# A nanobody on the helical face of a phosphatase

The surface this nanobody covers is a largely helical patch on a protein serine/threonine phosphatase from Gammaproteobacteria, where charged side chains mingle with aromatic and aliphatic ones. Every structure and every effect on binding here comes from computer prediction, not measurement.

Target: MRYLSSGFTHRGGTRNHNEDAYLDVGDRGIWVVADGMGGYQAGDVASQLICDTVDSEIRKKDSGKFSVNDLESALLLSNQKIRDYGIRFLDDQTVGSTVVALMMQGRQFHLFWVGDSRCYLAREGRIRQLSKDHSQVAEMVEQGLLDEAEAESHPLSHVITRAVGVDDELRPDYLSGEVKEGDIFLICSDGISKEFNQEELNAFLSVGELEDAGRAIMHSALVKKSKDNITCILVKAELDCYAGFSGENGDDVTIPIYSR

Starting nanobody: QVQLVESGGGLVQPGGSLRLSCAASGFTFGNYIMGWFRQDPGKEREFVAALDWRYGNTAYADSVKGRFTISRDNAKNTLYLQMNNPKPEDTAVYYCARLYLGSVDYYPNPDDYWGQGTQVTVSS

Predicted structure:
């Protein structure tokens, strides 16, 4: 199994500053999206610290030796570094960021998240959200106090309940599962999920190559003049061992996309 | 090869000034937090000042706030510590440090890169 990826970020249609960050270490099967928050440049410090910490911890280890536990530890370390930064550089101002971190280990995916950035899985023509938002409206929906259809437009839709860098102890939520050939993972900040419902996202992911899908998502968000920073990473699972077979019985042959 | 070379140390009188330099080679400062630390014989190394090269944010130990200024020259790849109105208690060996890439850590750790130090002596 090999994984193709394409990452995109933009300040959005109305913002002059981008507090989102992403990390694409596709050759190690690791991807991160972080949505920073705080006044001035504090949010981009926080989101960048997450990505930089994860990248640095990956590079301390030889290929294949960075574990799922190492990824969790890197996220916990980033929490401490963001808090220390706030204390030392920002006069103890609270700064924070969401995170969604996806790791592939063979045919298994491993997902950690904090906040309301999301991971979706598109499989066999259907899309579903793998992560569960740490937001006030998500808690209200779970408790039956709010209809899911009303959550995105609710006055509290911007209020998250957990963030990296806010509390002394960070406990990321975690999910793992099997990866199937043709799976597409979409990791995004809320600037994407607020602009598009799951049906619209599924439609983007159904068309053409991965890069074209990502560009279409980003362009459509800009045309809509999104109010938030917009960031996404697309990851597609492919069988890489099939390159040696001819297409003579091609009805059941998976043709791998060559790496560029 | 990464190198950090401190210079500008020496003897200074109380109320005077001294400027320390840290010339870096083998890397570009752009994504690093750089710092100054100091140590007296028989004491623990202590934080003095730090600068986030990317965002320009600075931090200072309480004991030096208002007297010391950390700054940079991107063209020379050099970090500075301007020491105004030094006191006898500022006498120490001063070390330039590069905090580990992707790391915001004001504590000494194994991944930090250190210079050899420069002696500052404030006469009484």

Numbering runs sequentially along each chain, not by an antibody scheme. Each step makes one or two swaps in the parent, the best binder so far.

## CDR2 and CDR3 along the helices

Problem: Are Arg54 to Leu and Tyr106 to Phe predicted to make the binder stick better?

Solution: No, predicted binding is far worse, so the parent stays. In the parent, Arg54 rests against the target's Gln48, and Tyr106 against its Arg88. The variant has no reliable placement. Both swaps remove polar groups facing polar partners, and either could be responsible.

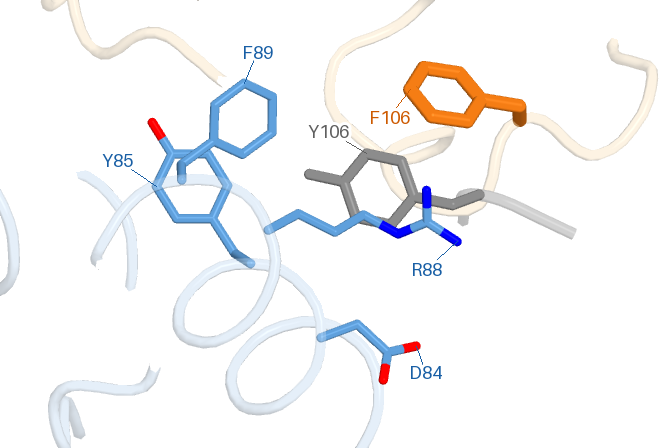
Tyr106 to Phe near the target's Asp84, Tyr85, Arg88 and Phe89, with the old side chain gray, the new one orange and target residues blue. Dashes in these pictures mark polar contacts in a single prediction; the text counts only contacts that most of the models share.

Problem: Is weaker binding predicted for Tyr55 to Lys with Leu101 to Pro?

Solution: Yes, much weaker binding is predicted. Tyr55 lies on the target's Asp44 and Val45, while Leu101 only grazes its Asp52 and Ser56. Lysine offers no flat ring and proline constrains the CDR3 backbone, either of which might explain why the variant finds no convincing fit.

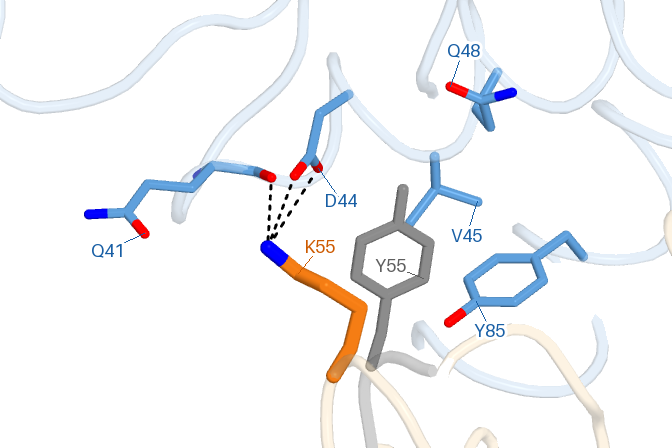
Tyr55 to Lys, with the target's Asp44, Val45 and Gln48.

Problem: Is Ala50 to Tyr with Ser103 to Tyr expected to bind worse than the parent?

Solution: Yes, far worse by prediction. Ala50 sits against the target's Phe89, and Ser103 hydrogen-bonds to its Lys81. Large rings may crowd these close contacts, though the modelled complex is too uncertain to show it.

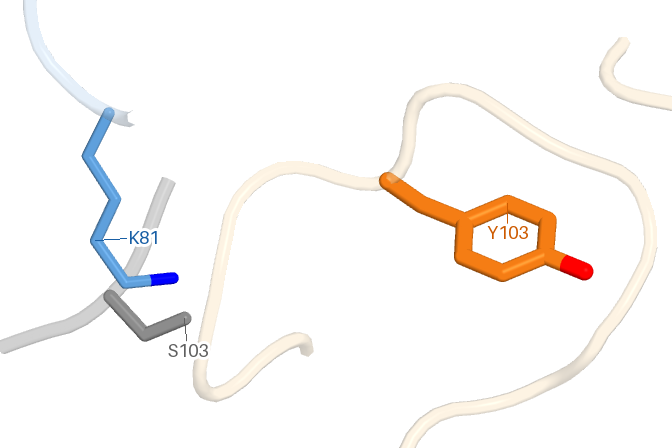
Ser103 to Tyr beside the target's Lys81, overlaid on the parent's pose.

Problem: Is Tyr55 to Val with Thr58 to Leu beneficial, detrimental or neutral?

Solution: Strongly detrimental, the prediction says. Valine probably cannot cover the target's Asp44 and Val45 as a ring does. Thr58 only brushes the target's Arg88 and Phe89, but with no dependable structure for the variant, its swap cannot be cleared.

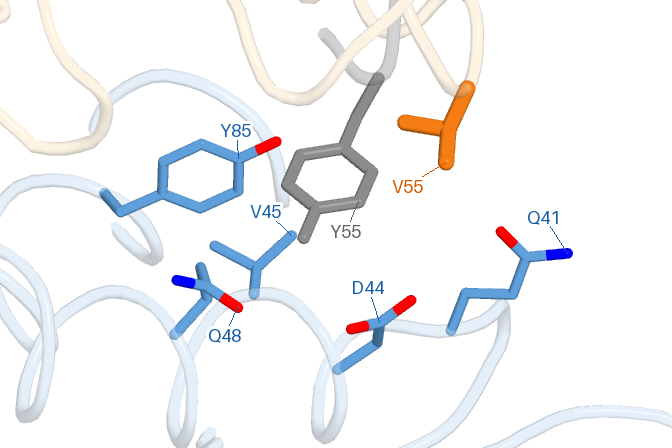
Tyr55 to Val, with the target's Asp44, Val45 and Gln48.

## The CDR3 loop and its neighbors

Problem: Which is predicted to bind more strongly, the parent or Leu51 to Phe with Gly102 to Asp?

Solution: The parent, by a wide predicted margin. Leu51 scarcely meets the target's Phe89, and Gly102 skims its Leu49, Asp52, Thr53 and Lys81. The variant's placement is unclear. A new carboxylate may sit badly near the target's Asp52, or the ring may disturb CDR2.

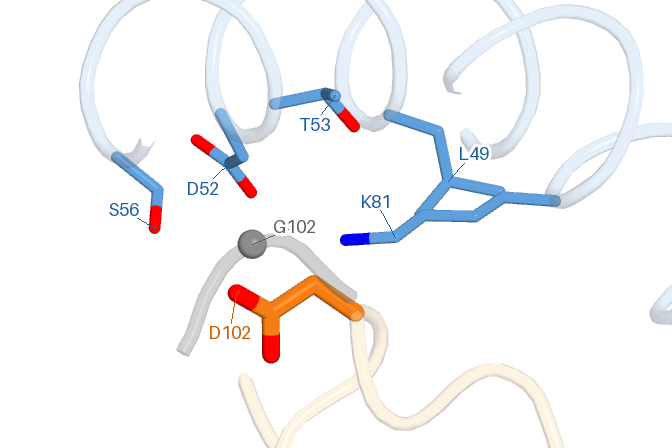
Gly102 to Asp among the target's Leu49, Asp52, Thr53 and Lys81.

Problem: After Ala50 to Trp and Gly102 to Thr, does the modelled binder hold on more or less avidly?

Solution: Much less avidly, the model suggests, and without a settled position. Tryptophan may be too big where Ala50 meets the target's Phe89, while threonine adds a polar, branched side chain where the loop had none.

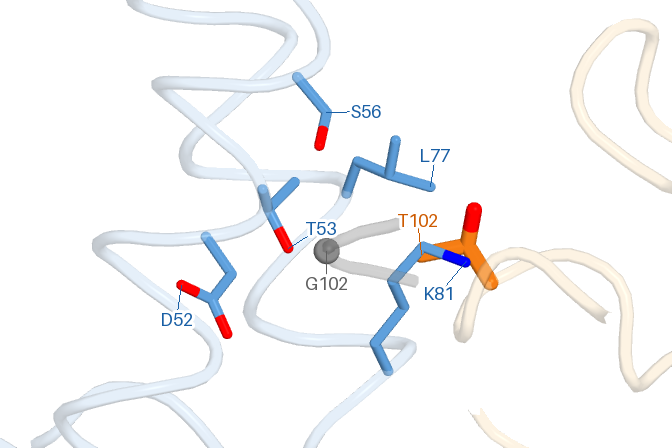
Gly102 to Thr near the target's Asp52, Thr53 and Lys81, overlaid on the parent's pose.

Problem: Are Gly102 to Leu and Tyr106 to Arg predicted to make the binder stick better?

Solution: Yes, predicted binding improves, and this becomes the parent. Leu102 leaves glycine's faint contacts behind to nestle against the target's Asp84, Arg88 and Phe89, with a backbone hydrogen bond to Arg88. Arg106 gives up tyrosine's contact with Arg88 and finds no lasting partner. The binder's Tyr100 and Leu101 now reach the target's Leu77 and Lys81, respectively. The loop seems to resettle with more nonpolar surface buried, though this step cannot separate the swaps.

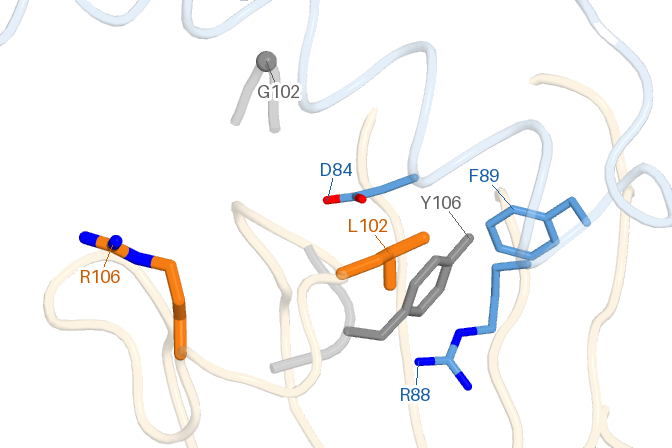
Gly102 to Leu and Tyr106 to Arg by the target's Asp84, Arg88 and Phe89, with the old binder overlaid on the new pose.

Problem: Is weaker binding expected from Tyr107 to Ile with Asp111 to Pro?

Solution: Yes, a steep drop is expected, and the parent stays. Tyr107 has no steady partner, but Asp111 forms a salt bridge with the target's Lys60, which proline cannot make. That loss or a distorted loop may explain the lack of a credible complex.

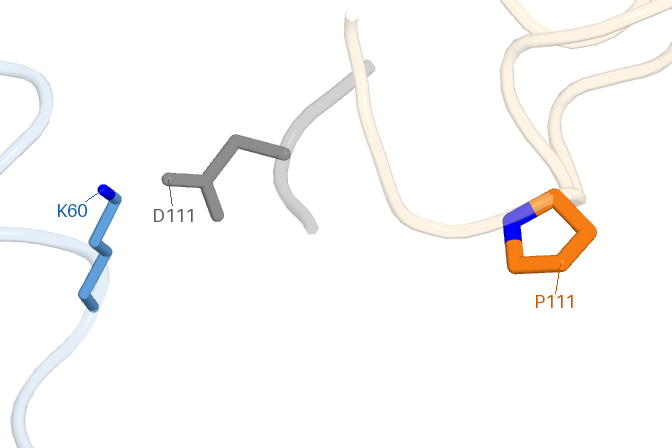
Asp111 to Pro opposite the target's Lys60, overlaid on the parent's pose.

## CDR2, from Val45 to Phe89 of the target

Problem: With its Asp52 swapped to Phe, is the nanobody expected to bind worse than the parent?

Solution: Yes, it is expected to be far worse, with no trustworthy placement. This aspartate hydrogen-bonds to the target's Tyr85 and touches both Tyr85 and Phe89. Despite those aromatic neighbors, the site seems to need a compact hydrogen-bond acceptor.

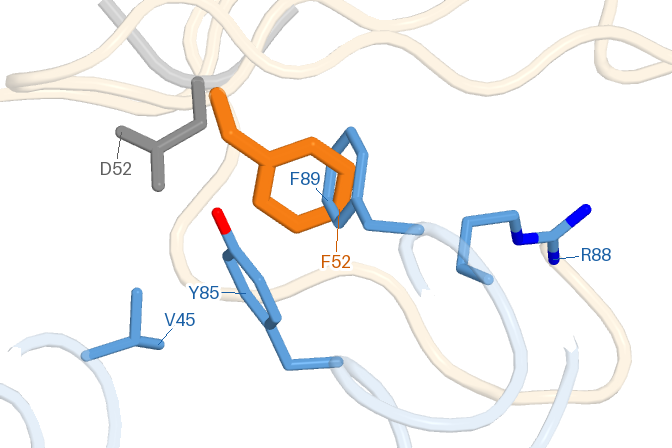
The binder's Asp52 to Phe by the target's Tyr85 and Phe89, overlaid on the parent's pose.

Problem: Is Tyr55 to Asp beneficial, detrimental or neutral?

Solution: Severely detrimental in the prediction, which leaves the binder's position uncertain. Tyr55 covers the target's Asp44 and Val45 and now hydrogen-bonds to the Asp44 backbone. Aspartate removes the ring and probably adds repulsion from Asp44.

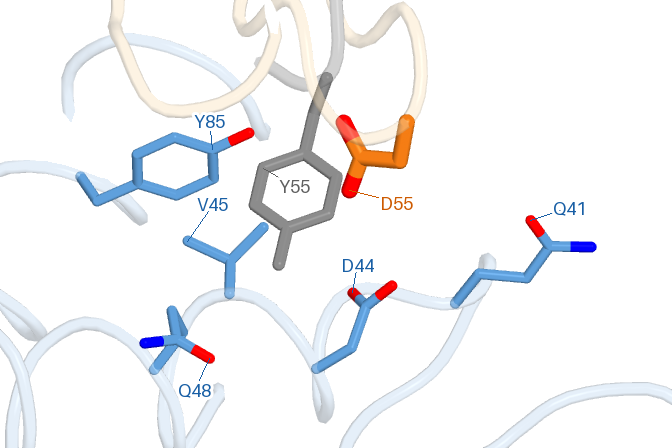
Tyr55 to Asp, with the target's Asp44, Val45 and Gln48.

Problem: Which is predicted to bind more strongly, the parent or Tyr55 to Phe with Ser103 to Ala?

Solution: The variant is predicted to be stronger and becomes the parent. Phe55 loses the hydrogen bond but keeps the target's Asp44 and Val45 and adds Gln48. Ala103 settles against the target's Asp84, which serine only brushed, while Leu102 slips off Phe89. The credit is shared, but the ring at position 55 appears to matter more than its hydroxyl.

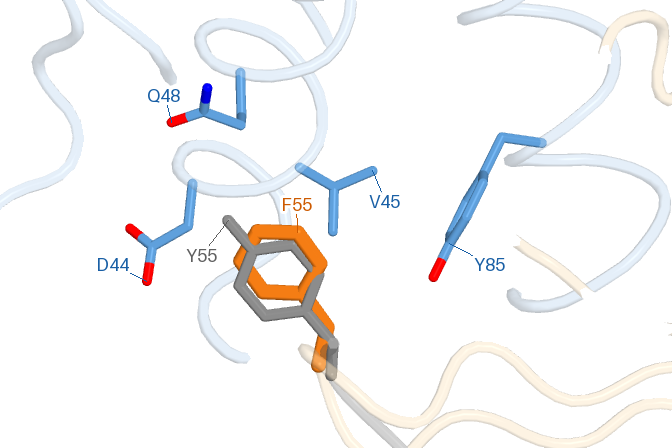
Tyr55 to Phe, with the target's Asp44, Val45, Gln48 and Tyr85.

Problem: After Leu51 to Lys, does the modelled binder hold on more or less avidly?

Solution: Far less avidly, by prediction, so the parent stays. Leu51 hardly reaches the target's Phe89, so contacts do not explain why the variant lacks a clear fit. This position usually faces the nanobody core, and leucine may support CDR2 from behind.

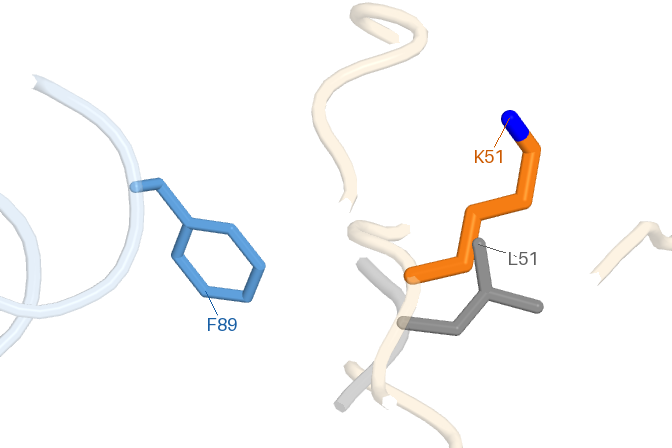
Leu51 to Lys near the target's Phe89.

## The CDR3 tip and CDR1

Problem: Is Leu101 to Trp predicted to make the binder stick better?

Solution: Yes, modelled binding improves, giving a new parent. Leucine rested on the target's Lys81, whereas tryptophan spans Leu77, Lys81 and Asp84 and hydrogen-bonds to Asp84. A broad ring with an NH donor seems well matched to this mixed patch.

Nearby, the binder's Tyr100 trades a backbone hydrogen bond to Lys81 for packing against it. Leu102 leaves the target's Tyr85 for Arg88 and Phe89, and the binder's Ala59 lets go of Arg88.

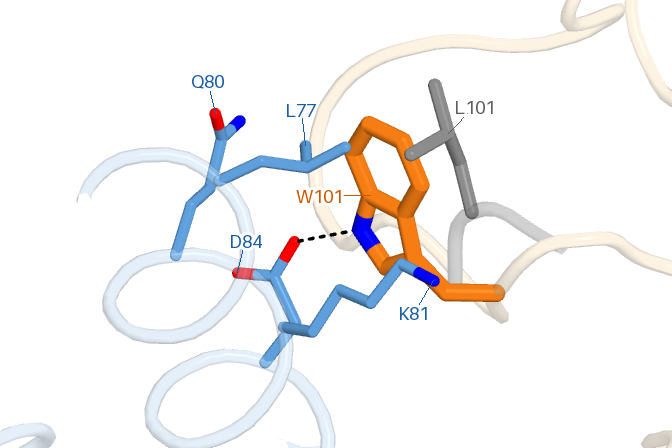
Leu101 to Trp against the target's Leu77, Gln80, Lys81 and Asp84.

Problem: Is weaker binding predicted for Phe29 to Ser with Tyr107 to Phe?

Solution: No, comparable binding is predicted, and the parent stays. Neither position holds the target steadily before or after. The binder's Ile33 loses contact with the target's Tyr85, at little apparent cost.

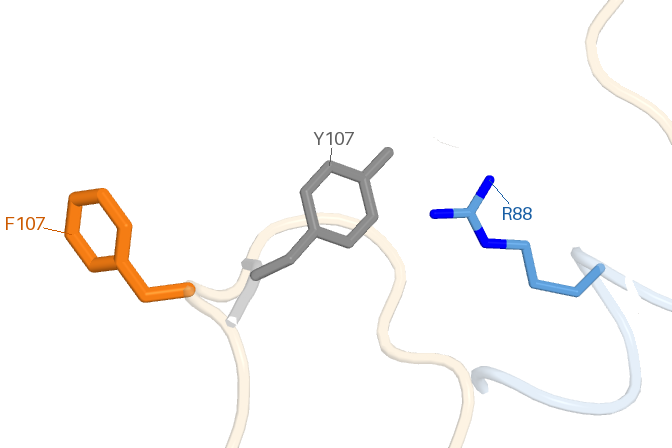
Tyr107 to Phe, with the target's Arg88.

Problem: Is Leu102 to Ser with Ala103 to Ser expected to bind worse than the parent?

Solution: Yes, it is computed to be much worse. Leucine's packing on the target's Arg88 and Phe89 gives way to a glancing touch on Asp84. Position 103 loses its backbone hydrogen bond to Arg88, and Tyr100 loses the target's Ser56, Glu57 and Leu77. A more polar tip seems to loosen the loop more widely.

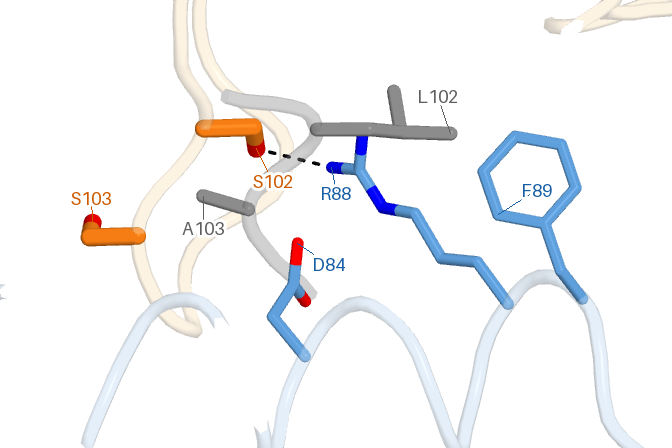
Leu102 to Ser and Ala103 to Ser, with the target's Asp84, Arg88 and Phe89.

Problem: Is Phe29 to Ser alone beneficial, detrimental or neutral?

Solution: Neutral by prediction, so it is not kept. Neither side chain makes a lasting contact with the target.

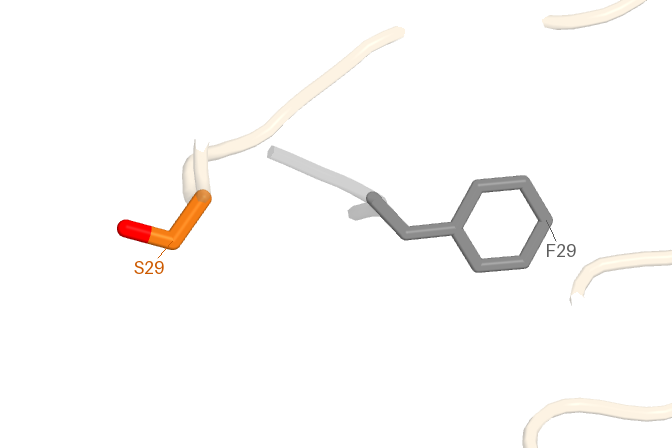
Phe29 to Ser, with the old binder overlaid on the new pose and no target residue close enough to draw.

Problem: Which is predicted to bind more strongly, the parent or Arg106 to Tyr with Tyr107 to Phe?

Solution: Neither, as they look equivalent in the prediction, and the parent stays. The restored Tyr106 just grazes the target's Arg88, and position 107 remains unengaged. This suggests that Leu102, rather than Arg106, drove their earlier joint gain.

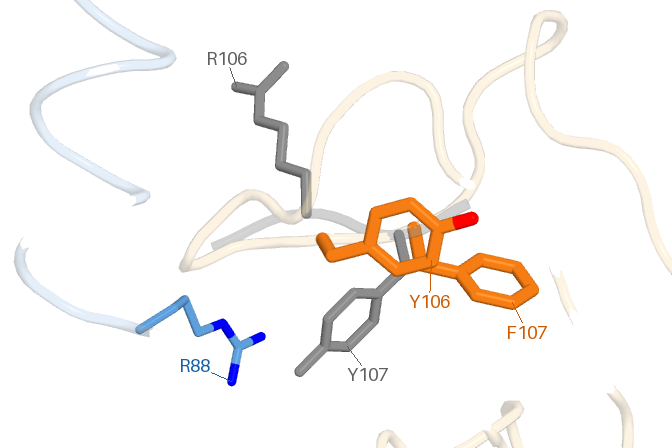
Arg106 to Tyr and Tyr107 to Phe, with the target's Arg88.

## The whole interface

The best design carries Tyr55 to Phe, Leu101 to Trp, Gly102 to Leu, Ser103 to Ala and Tyr106 to Arg. It is predicted to bind far better than the start, with a confidently modelled interface.

Final nanobody: QVQLVESGGGLVQPGGSLRLSCAASGFTFGNYIMGWFRQDPGKEREFVAALDWRFGNTAYADSVKGRFTISRDNAKNTLYLQMNNPKPEDTAVYYCARLYWLAVDRYPNPDDYWGQGTQVTVSS

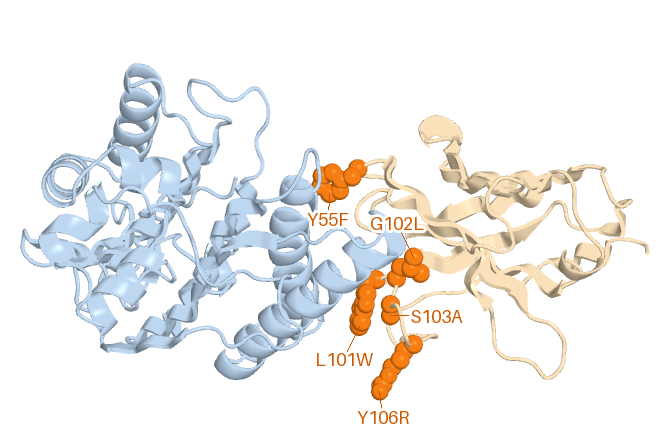
The final complex, with the target pale blue, the binder pale orange and side chains that differ from the start as orange spheres.

Around the target's Tyr85 and Phe89, the predictions favor keeping the binder's Ile33, a small Ala50, and Asp52 and Asn57 as hydrogen-bond partners for Tyr85. They favor an aromatic ring at position 55 over the target's Asp44 and Val45. Beside it, Arg54 hydrogen-bonds to the target's Gln48 and forms a salt bridge with the target's Asp52.

In CDR3, they favor tryptophan at 101 across the target's Leu77, Lys81 and Asp84, leucine at 102 against Arg88 and Phe89, and a small residue at 103. The backbones of Ala103 and Val104 bond to Arg88 and Asp84, respectively. Tyr100 hydrogen-bonds to the target's Glu57, and Asp111 pairs with its Lys60.

The predictions disfavor replacing Leu51 with lysine, the binder's Asp52 with phenylalanine, or the ring at 55 with aspartate. Paired swaps also caution, less directly, against bulk at 50 or 103, polar side chains at 102, and proline at 101 or 111. Positions 29, 106 and 107 tolerate some change, and the design effort looks better spent on the CDR3 tip and the ring at 55.